User: The target is a CBM2 domain-containing protein.

Target sequence: MARRLRGHRHRHHPRPLDSWRVGFTFPDGQRVTHMWDATYGQDGTRVTATAADYNKSVAAGGKLAFGFLGSWDGTNHPPSGLTLNGRACAPV

Starting minibinder: QGFGRIAVVLTDEYRAPVLTDVSPPPFSGDYELAREFVESVIRSRDEELLDAAEIILEVQIENARKLKDEERYRFYQSLLEEVRRARAQ

Computed backbone of the complex, before any changes:
Amino acid sequence: MARRLRGHRHRHHPRPLDSWRVGFTFPDGQRVTHMWDATYGQDGTRVTATAADYNKSVAAGGKLAFGFLGSWDGTNHPPSGLTLNGRACAPV
Amino acid sequence: QGFGRIAVVLTDEYRAPVLTDVSPPPFSGDYELAREFVESVIRSRDEELLDAAEIILEVQIENARKLKDEERYRFYQSLLEEVRRARAQ
């Protein structure tokens, strides 16, 4: 219950991160084949991206980024269920 | 079949990854691919891709700064300036 609901919520009470792990779910059986600026793991449809040593510290309100290549067969819908350190990400 | 994605997370907004059908370059050491990516985004005039490119470059600049990697710092900084200049036209 950390979110504040007001006509335009832009914030999640930002805090610095000592490390980060992003999670997301593939809907169509996609698999990660390569990832940079993070280390991936994948268990079925669930993917994790764990920070590298050089980008794990993120200032309050800061940004993080990584990229990956994947493989697909049939359809390639975008991932869902995005989390940062276990907390759900706001929809875009 | 293959696909590429770039994930950008704004920790104060927890913004979801920006989707791209372009194979984004690995930024760790492939300057030519990073330049081609930036040039492609500039030519696209796609505001969402331009927003994402600026954020990605800001992250890479900060990573280079933390590692004291002056070559990468200057390289990514020059690309960010190029994107900003193109957007100001």
């Amino acid at each position: 219950m950390a979110r504040r609901l007001r006509g335009h919520r832009h914030r999640h009470h930002p805090r610095p991160l000592d490390s980060w792990r992003v999670g997301f779910t593939f809907p169509d059986g996609q698999r990660v084949t390569h990832m940079w600026d993070a280390t991936y793991g994948q268990d079925g449809t669930r993917v994790t991206a764990t920070a590298a040593d050089y980008n794990k510290s993120v200032a309050a309100g800061g940004k993080l980024a990584f990229g990956f290549l994947g493989s697909w067969d049939g359809t390639n819908h975008p991932p869902s269920g995005l989390t940062l350190n276990g907390r759900a990400c706001a929809p875009v | 079949q293959g696909f590429g994605r770039i994930a950008v997370v704004l920790t104060d907004e927890y913004r979801a990854p920006v989707l791209t059908d372009v194979s984004p370059p690995p930024f760790s050491g492939d300057y030519e691919l990073a330049r081609e990516f930036v040039e492609s985004v500039i030519r696209s005039r796609d505001e969402e891709l331009l927003d994402a490119a600026e954020i990605i470059l800001e992250v890479q600049i900060e990573n280079a700064r933390k590692l004291k990697d002056e070559e990468r710092y200057r390289f990514y900084q020059s690309l960010l300036e190029e994107v900003r200049r193109a957007r100001a036209q």

Reply: All structures and binding outcomes here are computed predictions, not experimental measurements.

User: What happens with serine in place of the binder's Ile6 and aspartate in place of Glu13?

Reply: Ile6 grazes target Phe66 and Gly67, and Glu13 grazes target His10, His12 and Ala90. The mutant is predicted to bind better and becomes the incumbent, the design that further mutations build on. Ser6 makes little contact, while Asp13, in a loop, forms a salt bridge with target Arg11. That charge pairing may help, though neither mutation is tested alone.

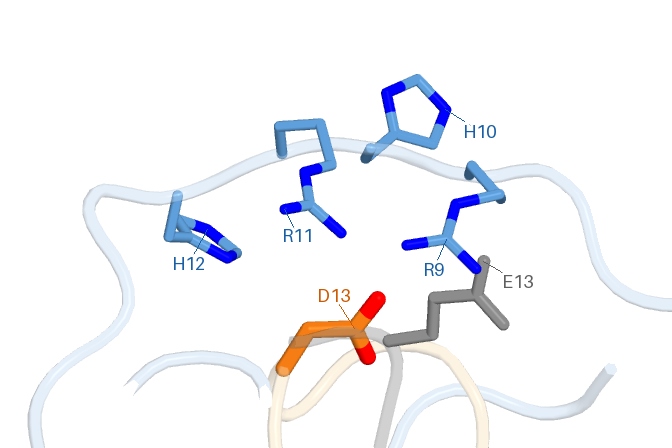
Aspartate (orange) in place of Glu13 (gray), with target Arg9, His10, Arg11 and His12 in blue. Here and below, any dashes link polar atoms that lie close in one sampled model; only those that persist from model to model count as bonds in the text.

User: And histidine in place of Gln1, with leucine in place of Val59?

Reply: Gln1 brushes target Trp72 and Asp73; Val59, on the second helix, sits against target Lys63, Leu64 and Ala65. Predicted binding is greatly reduced. His1 hardly engages and Leu59 keeps valine's neighbors, but binder Glu58 loses its salt bridge to target Lys63. The longer leucine may disturb how the helix sits.

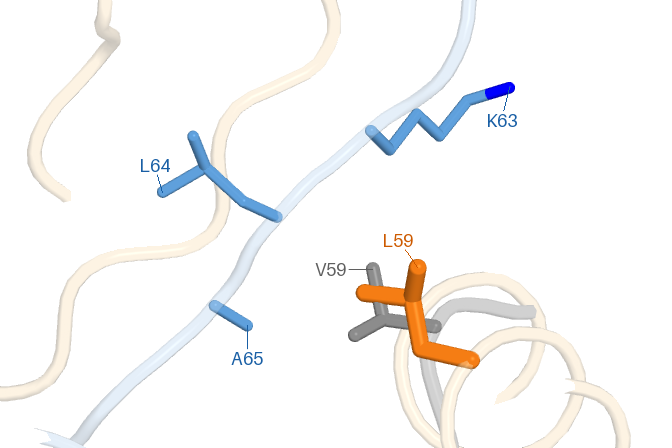
Leucine in place of Val59, beside target Lys63, Leu64 and Ala65.

User: What about serine in place of Glu47 and leucine in place of Ile56?

Reply: On that same helix, Glu47 has no lasting target contact and Ile56 just reaches target Ala65. The modelled interaction gets weaker. The replacements are equally peripheral, so the contacts do not explain this.

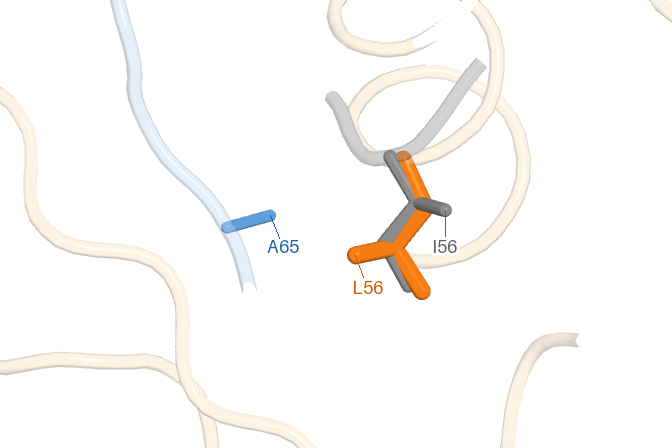
Leucine in place of Ile56, near target Ala65.

User: Leucine in place of Gly2 and phenylalanine in place of Ile55?

Reply: Gly2, in the first strand, skims target Ser71 and Trp72, while helical Ile55 rests on target Lys63. This mutant is expected to be a weaker binder. Leu2 lies against target Ser71, and Phe55 still meets the lysine. A rigid ring may fit there less comfortably than isoleucine.

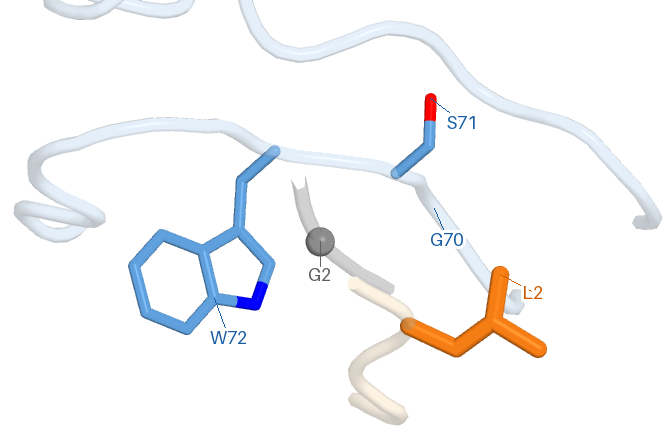
Leucine in place of Gly2, with the old binder overlaid on the new pose, near target Gly70, Ser71 and Trp72.

User: How about arginine in place of Pro17 and proline in place of Ser23?

Reply: Pro17, in the second strand, contacts target Leu82 and Cys89; Ser23 brushes target Trp36. Predicted binding is improved, making this the incumbent. Arg17 lies against target Val92, Pro23 has no stable partner, and binder Leu10 and Tyr14 gain packing with target Leu84 and Cys89, respectively. Proline generally suits loops better than strands, so either mutation could help.

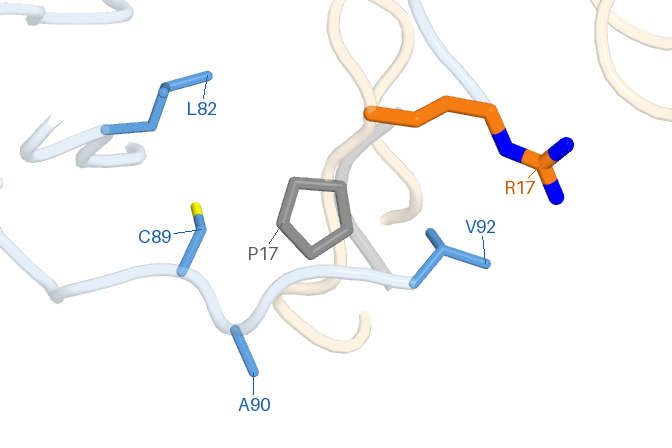
Arginine in place of Pro17, with target Leu82, Cys89, Ala90 and Val92.

User: Histidine in place of Gly2 and phenylalanine in place of Tyr14?

Reply: Gly2 shares a backbone hydrogen bond with target Trp72. Tyr14 shares one with target Ala90 and nestles against target Leu84, Arg87 and Cys89. Predicted binding is essentially unchanged, so the incumbent stays. All those contacts survive, and His2 adds packing against the tryptophan. The tyrosine hydroxyl appears dispensable.

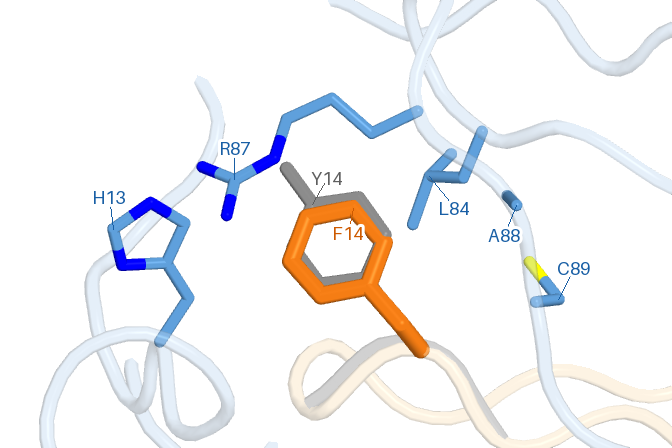
Phenylalanine in place of Tyr14, near target Leu84, Arg87 and Cys89.

User: What follows from glutamate in place of Asp12 and isoleucine in place of Asn63?

Reply: Asp12 touches target Pro14 and hydrogen-bonds to the target backbone at Arg15, Gly61 and Gly62. Asn63 leans on target Tyr54. The mutant is predicted to bind worse. Glu12 loses those hydrogen bonds, perhaps because it is too long for this loop. Ile63 adds target Asn55, but binder Val59 and Leu67 each lose packing.

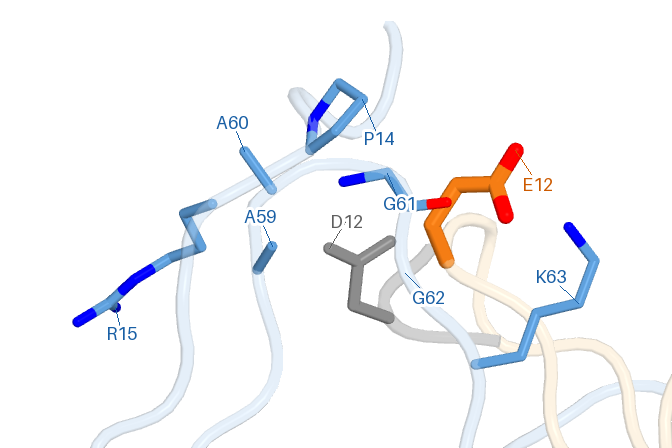
Glutamate in place of Asp12, near target Pro14, Arg15, Gly61 and Gly62.

User: Isoleucine in place of Ala16 and tyrosine in place of Leu67?

Reply: Ala16 touches target Leu82 and pairs its backbone with target Ala90 and Val92; Leu67 meets target Tyr54. Predicted binding is reduced. Tyr67 keeps its partner, but Ile16 loses the backbone bonds, suggesting that its branched bulk disrupts strand pairing.

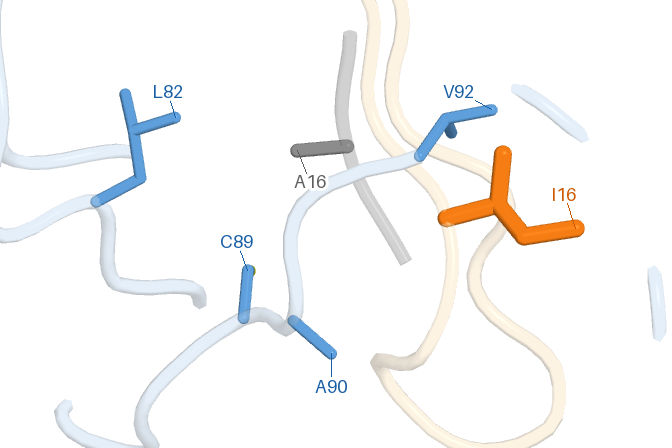
Isoleucine in place of Ala16, with target Leu82, Cys89, Ala90 and Val92.

User: And valine in place of Gly2, with isoleucine in place of Val9?

Reply: Gly2 bonds to the backbone of target Trp72, and Val9 only skims target Leu64 and Ala65. The modelled interaction stays about as strong, and neither mutation is kept. The binder shifts: Ile9 packs against target Val22 and Leu64 and bonds to the latter's backbone, while binder positions 2, 4 and 6 lose backbone pairing. Gains and losses may cancel.

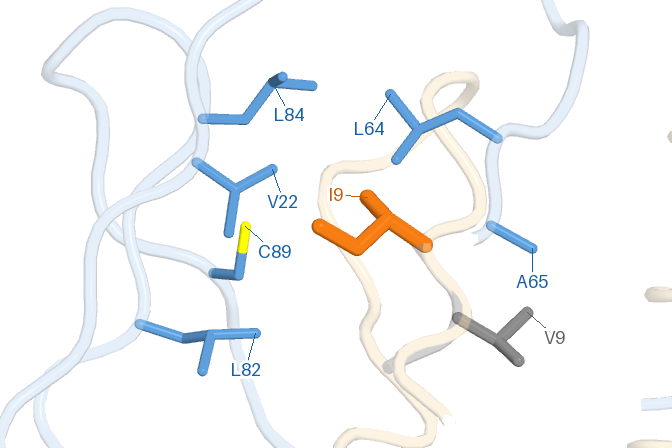
Isoleucine in place of Val9, near target Val22, Leu64 and Ala65.

User: What about glycine in place of Thr11 and threonine in place of Asp12?

Reply: Thr11 rests on target Lys63, while Asp12 bonds to the target backbone at Arg15, Gly61 and Gly62. The modelled interaction gets stronger, and this mutant becomes the incumbent. Gly11 makes only light contact. Thr12 retains the bonds to both target glycines and packs against target Leu17 and Val58. Threonine's mix of hydroxyl and methyl groups probably suits this site, and glycine may help the backbone turn, but their effects cannot be separated.

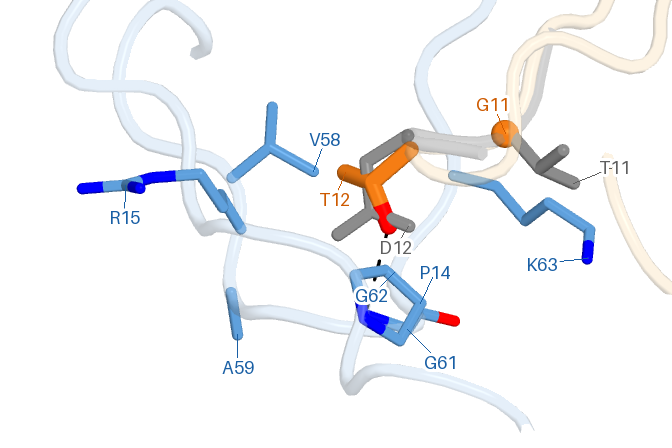
Glycine in place of Thr11 and threonine in place of Asp12, near target Val58, Gly61, Gly62 and Lys63.

User: Leucine in place of Phe27 and lysine in place of Val59?

Reply: Phe27 reaches from a loop across target Trp36, Asp37 and Ala65 through Gly67; Val59 covers target Lys63 through Ala65. A much weaker binder is expected. Both replacements make only glancing contacts. Lost hydrophobic packing and a positive charge near target Lys63 are plausible causes.

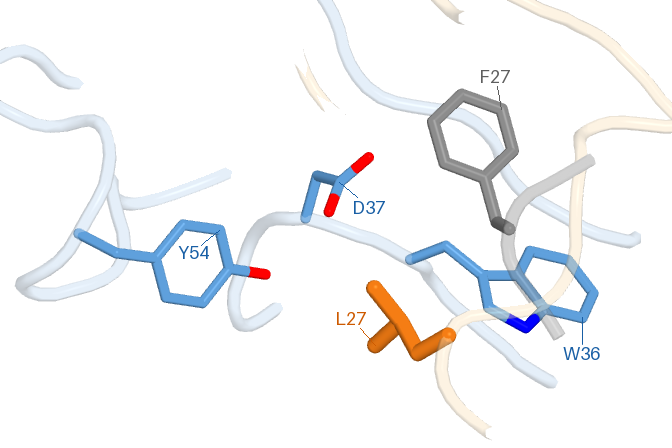
Leucine in place of Phe27, with the old binder overlaid on the new pose, near target Trp36, Asp37 and Tyr54.

User: How do glutamine in place of Gly11 and tyrosine in place of Arg15 fare?

Reply: Gly11 brushes target Gly62, Lys63 and Leu84, and Arg15 contacts target Ala90. The mutant is predicted to bind worse. Tyr15 keeps that contact and Gln11 gains hydrogen bonds to the target backbone, but binder Leu10 loses target Cys89 and binder Phe27 loses target Ala65. The added bonds may not repay the disturbed packing.

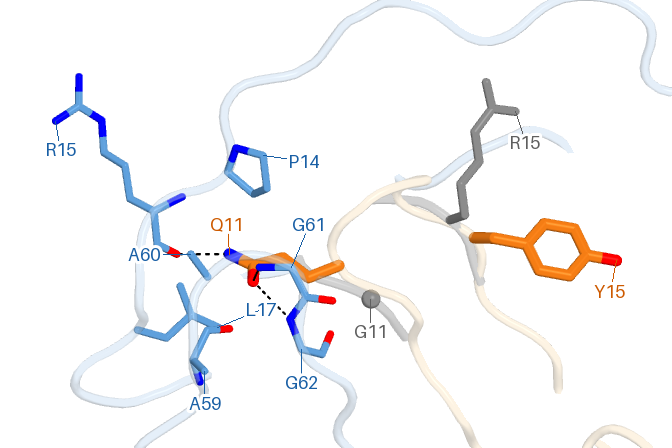
Glutamine in place of Gly11 and tyrosine in place of binder Arg15, with target Pro14, Arg15, Gly61 and Gly62.

User: Tryptophan in place of Leu10 and glutamine in place of Arg17?

Reply: Leu10 tucks among target Val22, Leu64 and Cys89, and Arg17 lies on target Val92. The modelled interaction weakens. Gln17 keeps its partner, but Trp10 moves to target Lys63 and Val92, and the first strand's backbone pairing rearranges. Tryptophan is probably too large for leucine's pocket.

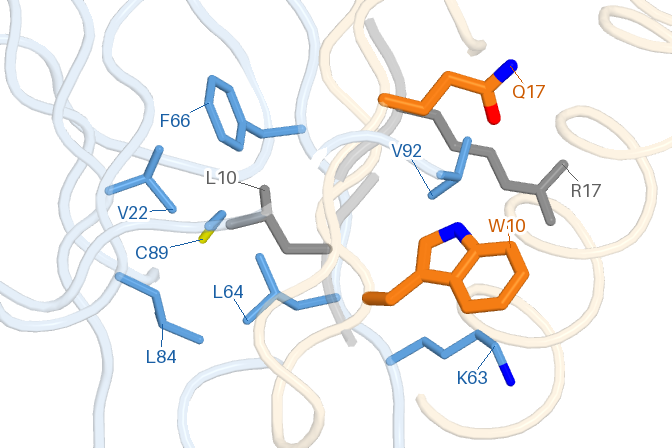
Tryptophan in place of Leu10 and glutamine in place of Arg17, with target Val22, Lys63, Leu64, Cys89 and Val92.

User: And glutamine in place of Arg15, with alanine in place of Val59?

Reply: Arg15 meets target Ala90, and Val59 spans target Lys63 through Ala65. Predicted binding is sharply reduced. Gln15 shifts to target Val92, Ala59 scarcely reaches the lysine, and binder Phe27 loses much of its packing. Alanine, leucine and lysine at position 59 all accompany large losses, suggesting a close fit for valine, though each comes with another mutation.

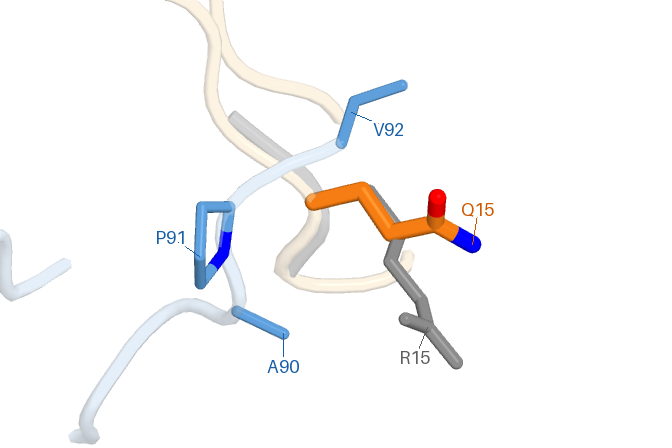
Glutamine in place of binder Arg15, beside target Ala90, Pro91 and Val92.

User: Isoleucine in place of Leu10 and lysine in place of Arg17?

Reply: Leu10 sits among target Val22, Leu64 and Cys89, with Arg17 against target Val92. This mutant is expected to be a weaker binder. Those contacts all persist, and Ile10 even adds target Leu84, so they offer no clear explanation.

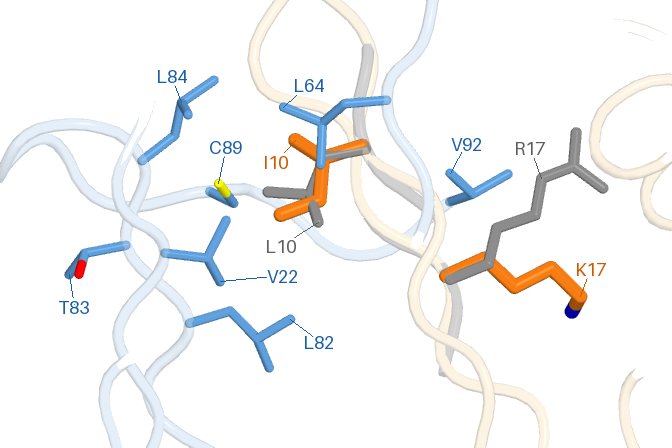
Isoleucine in place of Leu10 and lysine in place of Arg17, with target Val22, Leu64, Leu84, Cys89 and Val92.

User: What about leucine in place of Ala16 and alanine in place of Ser28?

Reply: Ala16 pairs with the backbone of target Ala90 and Val92; Ser28 touches target Trp36. The modelled interaction gets far weaker. Leu16 keeps the pairing and reaches target Leu82, which binder Val18 loses, while Ala28 hardly meets the tryptophan. Bulk at position 16 may crowd neighboring packing, though losing serine could also matter.

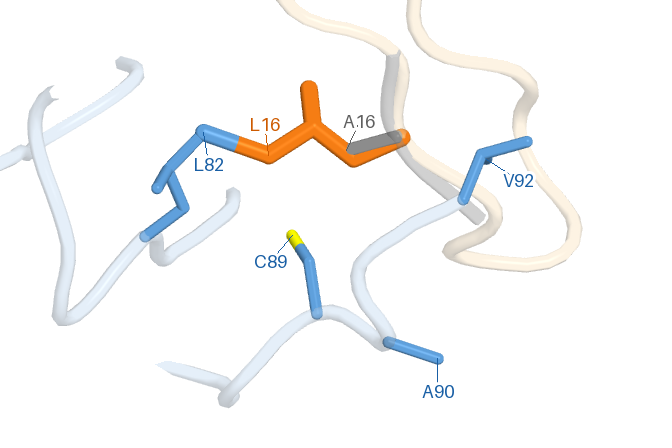
Leucine in place of Ala16, with target Leu82, Cys89, Ala90 and Val92.

User: Arginine in place of Gly4 and tyrosine in place of Phe27?

Reply: Gly4 pairs with target Gly70, and Phe27 covers target Trp36, Asp37 and Ala65 through Gly67. Predicted binding is about the same, leaving the incumbent in place. Arg4 keeps the pairing and adds a hydrogen bond to the backbone of target Asn76; Tyr27 packs against only the tryptophan. Either the new bond compensates, or phenylalanine's wider contacts are not essential.

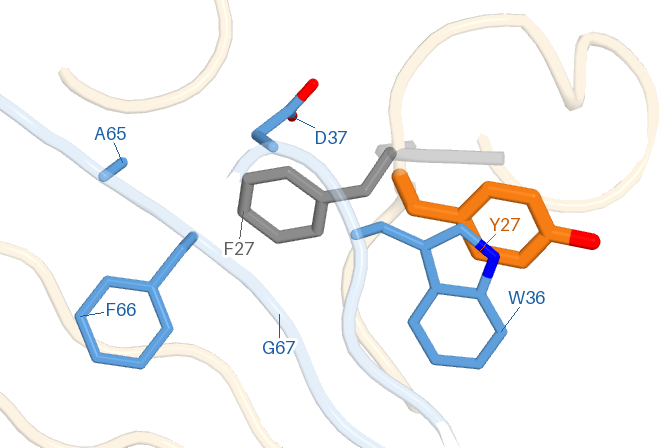
Tyrosine in place of Phe27, with target Trp36, Asp37, Ala65, Phe66 and Gly67.

User: How about glutamate in place of Tyr14 and arginine in place of Asn63?

Reply: Tyr14 lies against target Leu84, Arg87 and Cys89, and Asn63 against target Tyr54. The mutant is predicted to bind much worse. Arg63 keeps its partner, while Glu14 gains a salt bridge to target Arg87 but loses the leucine. A charge pair may be a poor substitute for aromatic packing, although Arg63 could share responsibility.

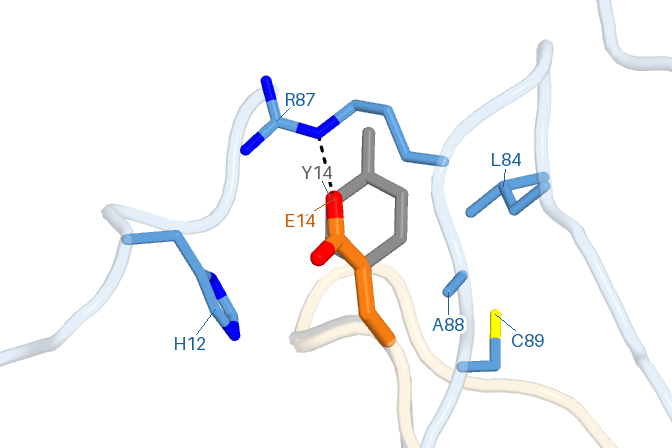
Glutamate in place of Tyr14, near target Leu84, Arg87 and Cys89.

User: Alanine in place of Gly2 and valine in place of Ile55?

Reply: Gly2 pairs with target Trp72, and Ile55 rests on target Lys63. Predicted binding is reduced. Ala2 adds contact with the tryptophan and Val55 keeps the lysine, but binder Phe27 trades target Trp36, Ala65 and Phe66 for target Tyr54. Since some mutants tolerate replacing Gly2, while both that replace Ile55 fare worse, the helix mutation seems the likelier cause.

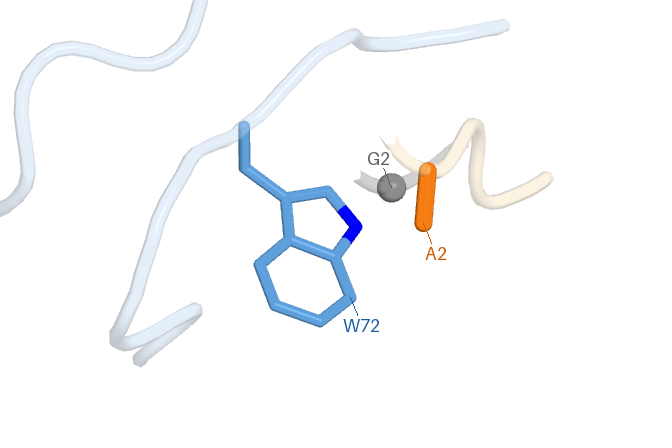
Alanine in place of Gly2, beside target Trp72.

User: Which design is best overall?

Reply: The incumbent, carrying Ser6, Gly11, Thr12, Asp13, Arg17 and Pro23. It is predicted to bind far better than the starting design, and its interface is modelled with confidence.

Final sequence: QGFGRSAVVLGTDYRARVLTDVPPPPFSGDYELAREFVESVIRSRDEELLDAAEIILEVQIENARKLKDEERYRFYQSLLEEVRRARAQ

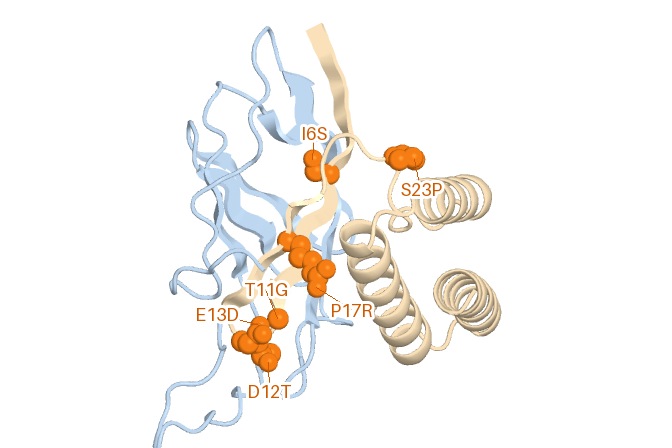
The final complex, with the target pale blue, the binder pale orange and side chains that differ from the start as orange spheres.

User: What does this target want from a binder?

Reply: The predictions favor two strands that pair with the target's backbone: one runs along target Leu64 through Trp72, and the other meets target Ala90 and Val92. Because mutations come in pairs, individual side-chain preferences are inferences.

On the binder's strands, the predictions favor leucine at 10 for the hydrophobic pocket, an aromatic ring at 14, a small alanine at 16 and arginine over proline at 17. Between the strands, they favor glycine at 11, threonine at 12 for both hydrogen bonding and packing, and aspartate at 13. Binder position 27 accepts phenylalanine or tyrosine against target Trp36. On the helix, Ile55 and especially Val59 appear to suit the surface around target Lys63, with binder Asn63 and Leu67 against target Tyr54.

The predictions disfavor tryptophan at 10, bulk at 16, an acid replacing the ring at 14, and resizing or charging position 59. An extra hydrogen bond or salt bridge is no guarantee of better predicted binding when the surrounding packing suffers.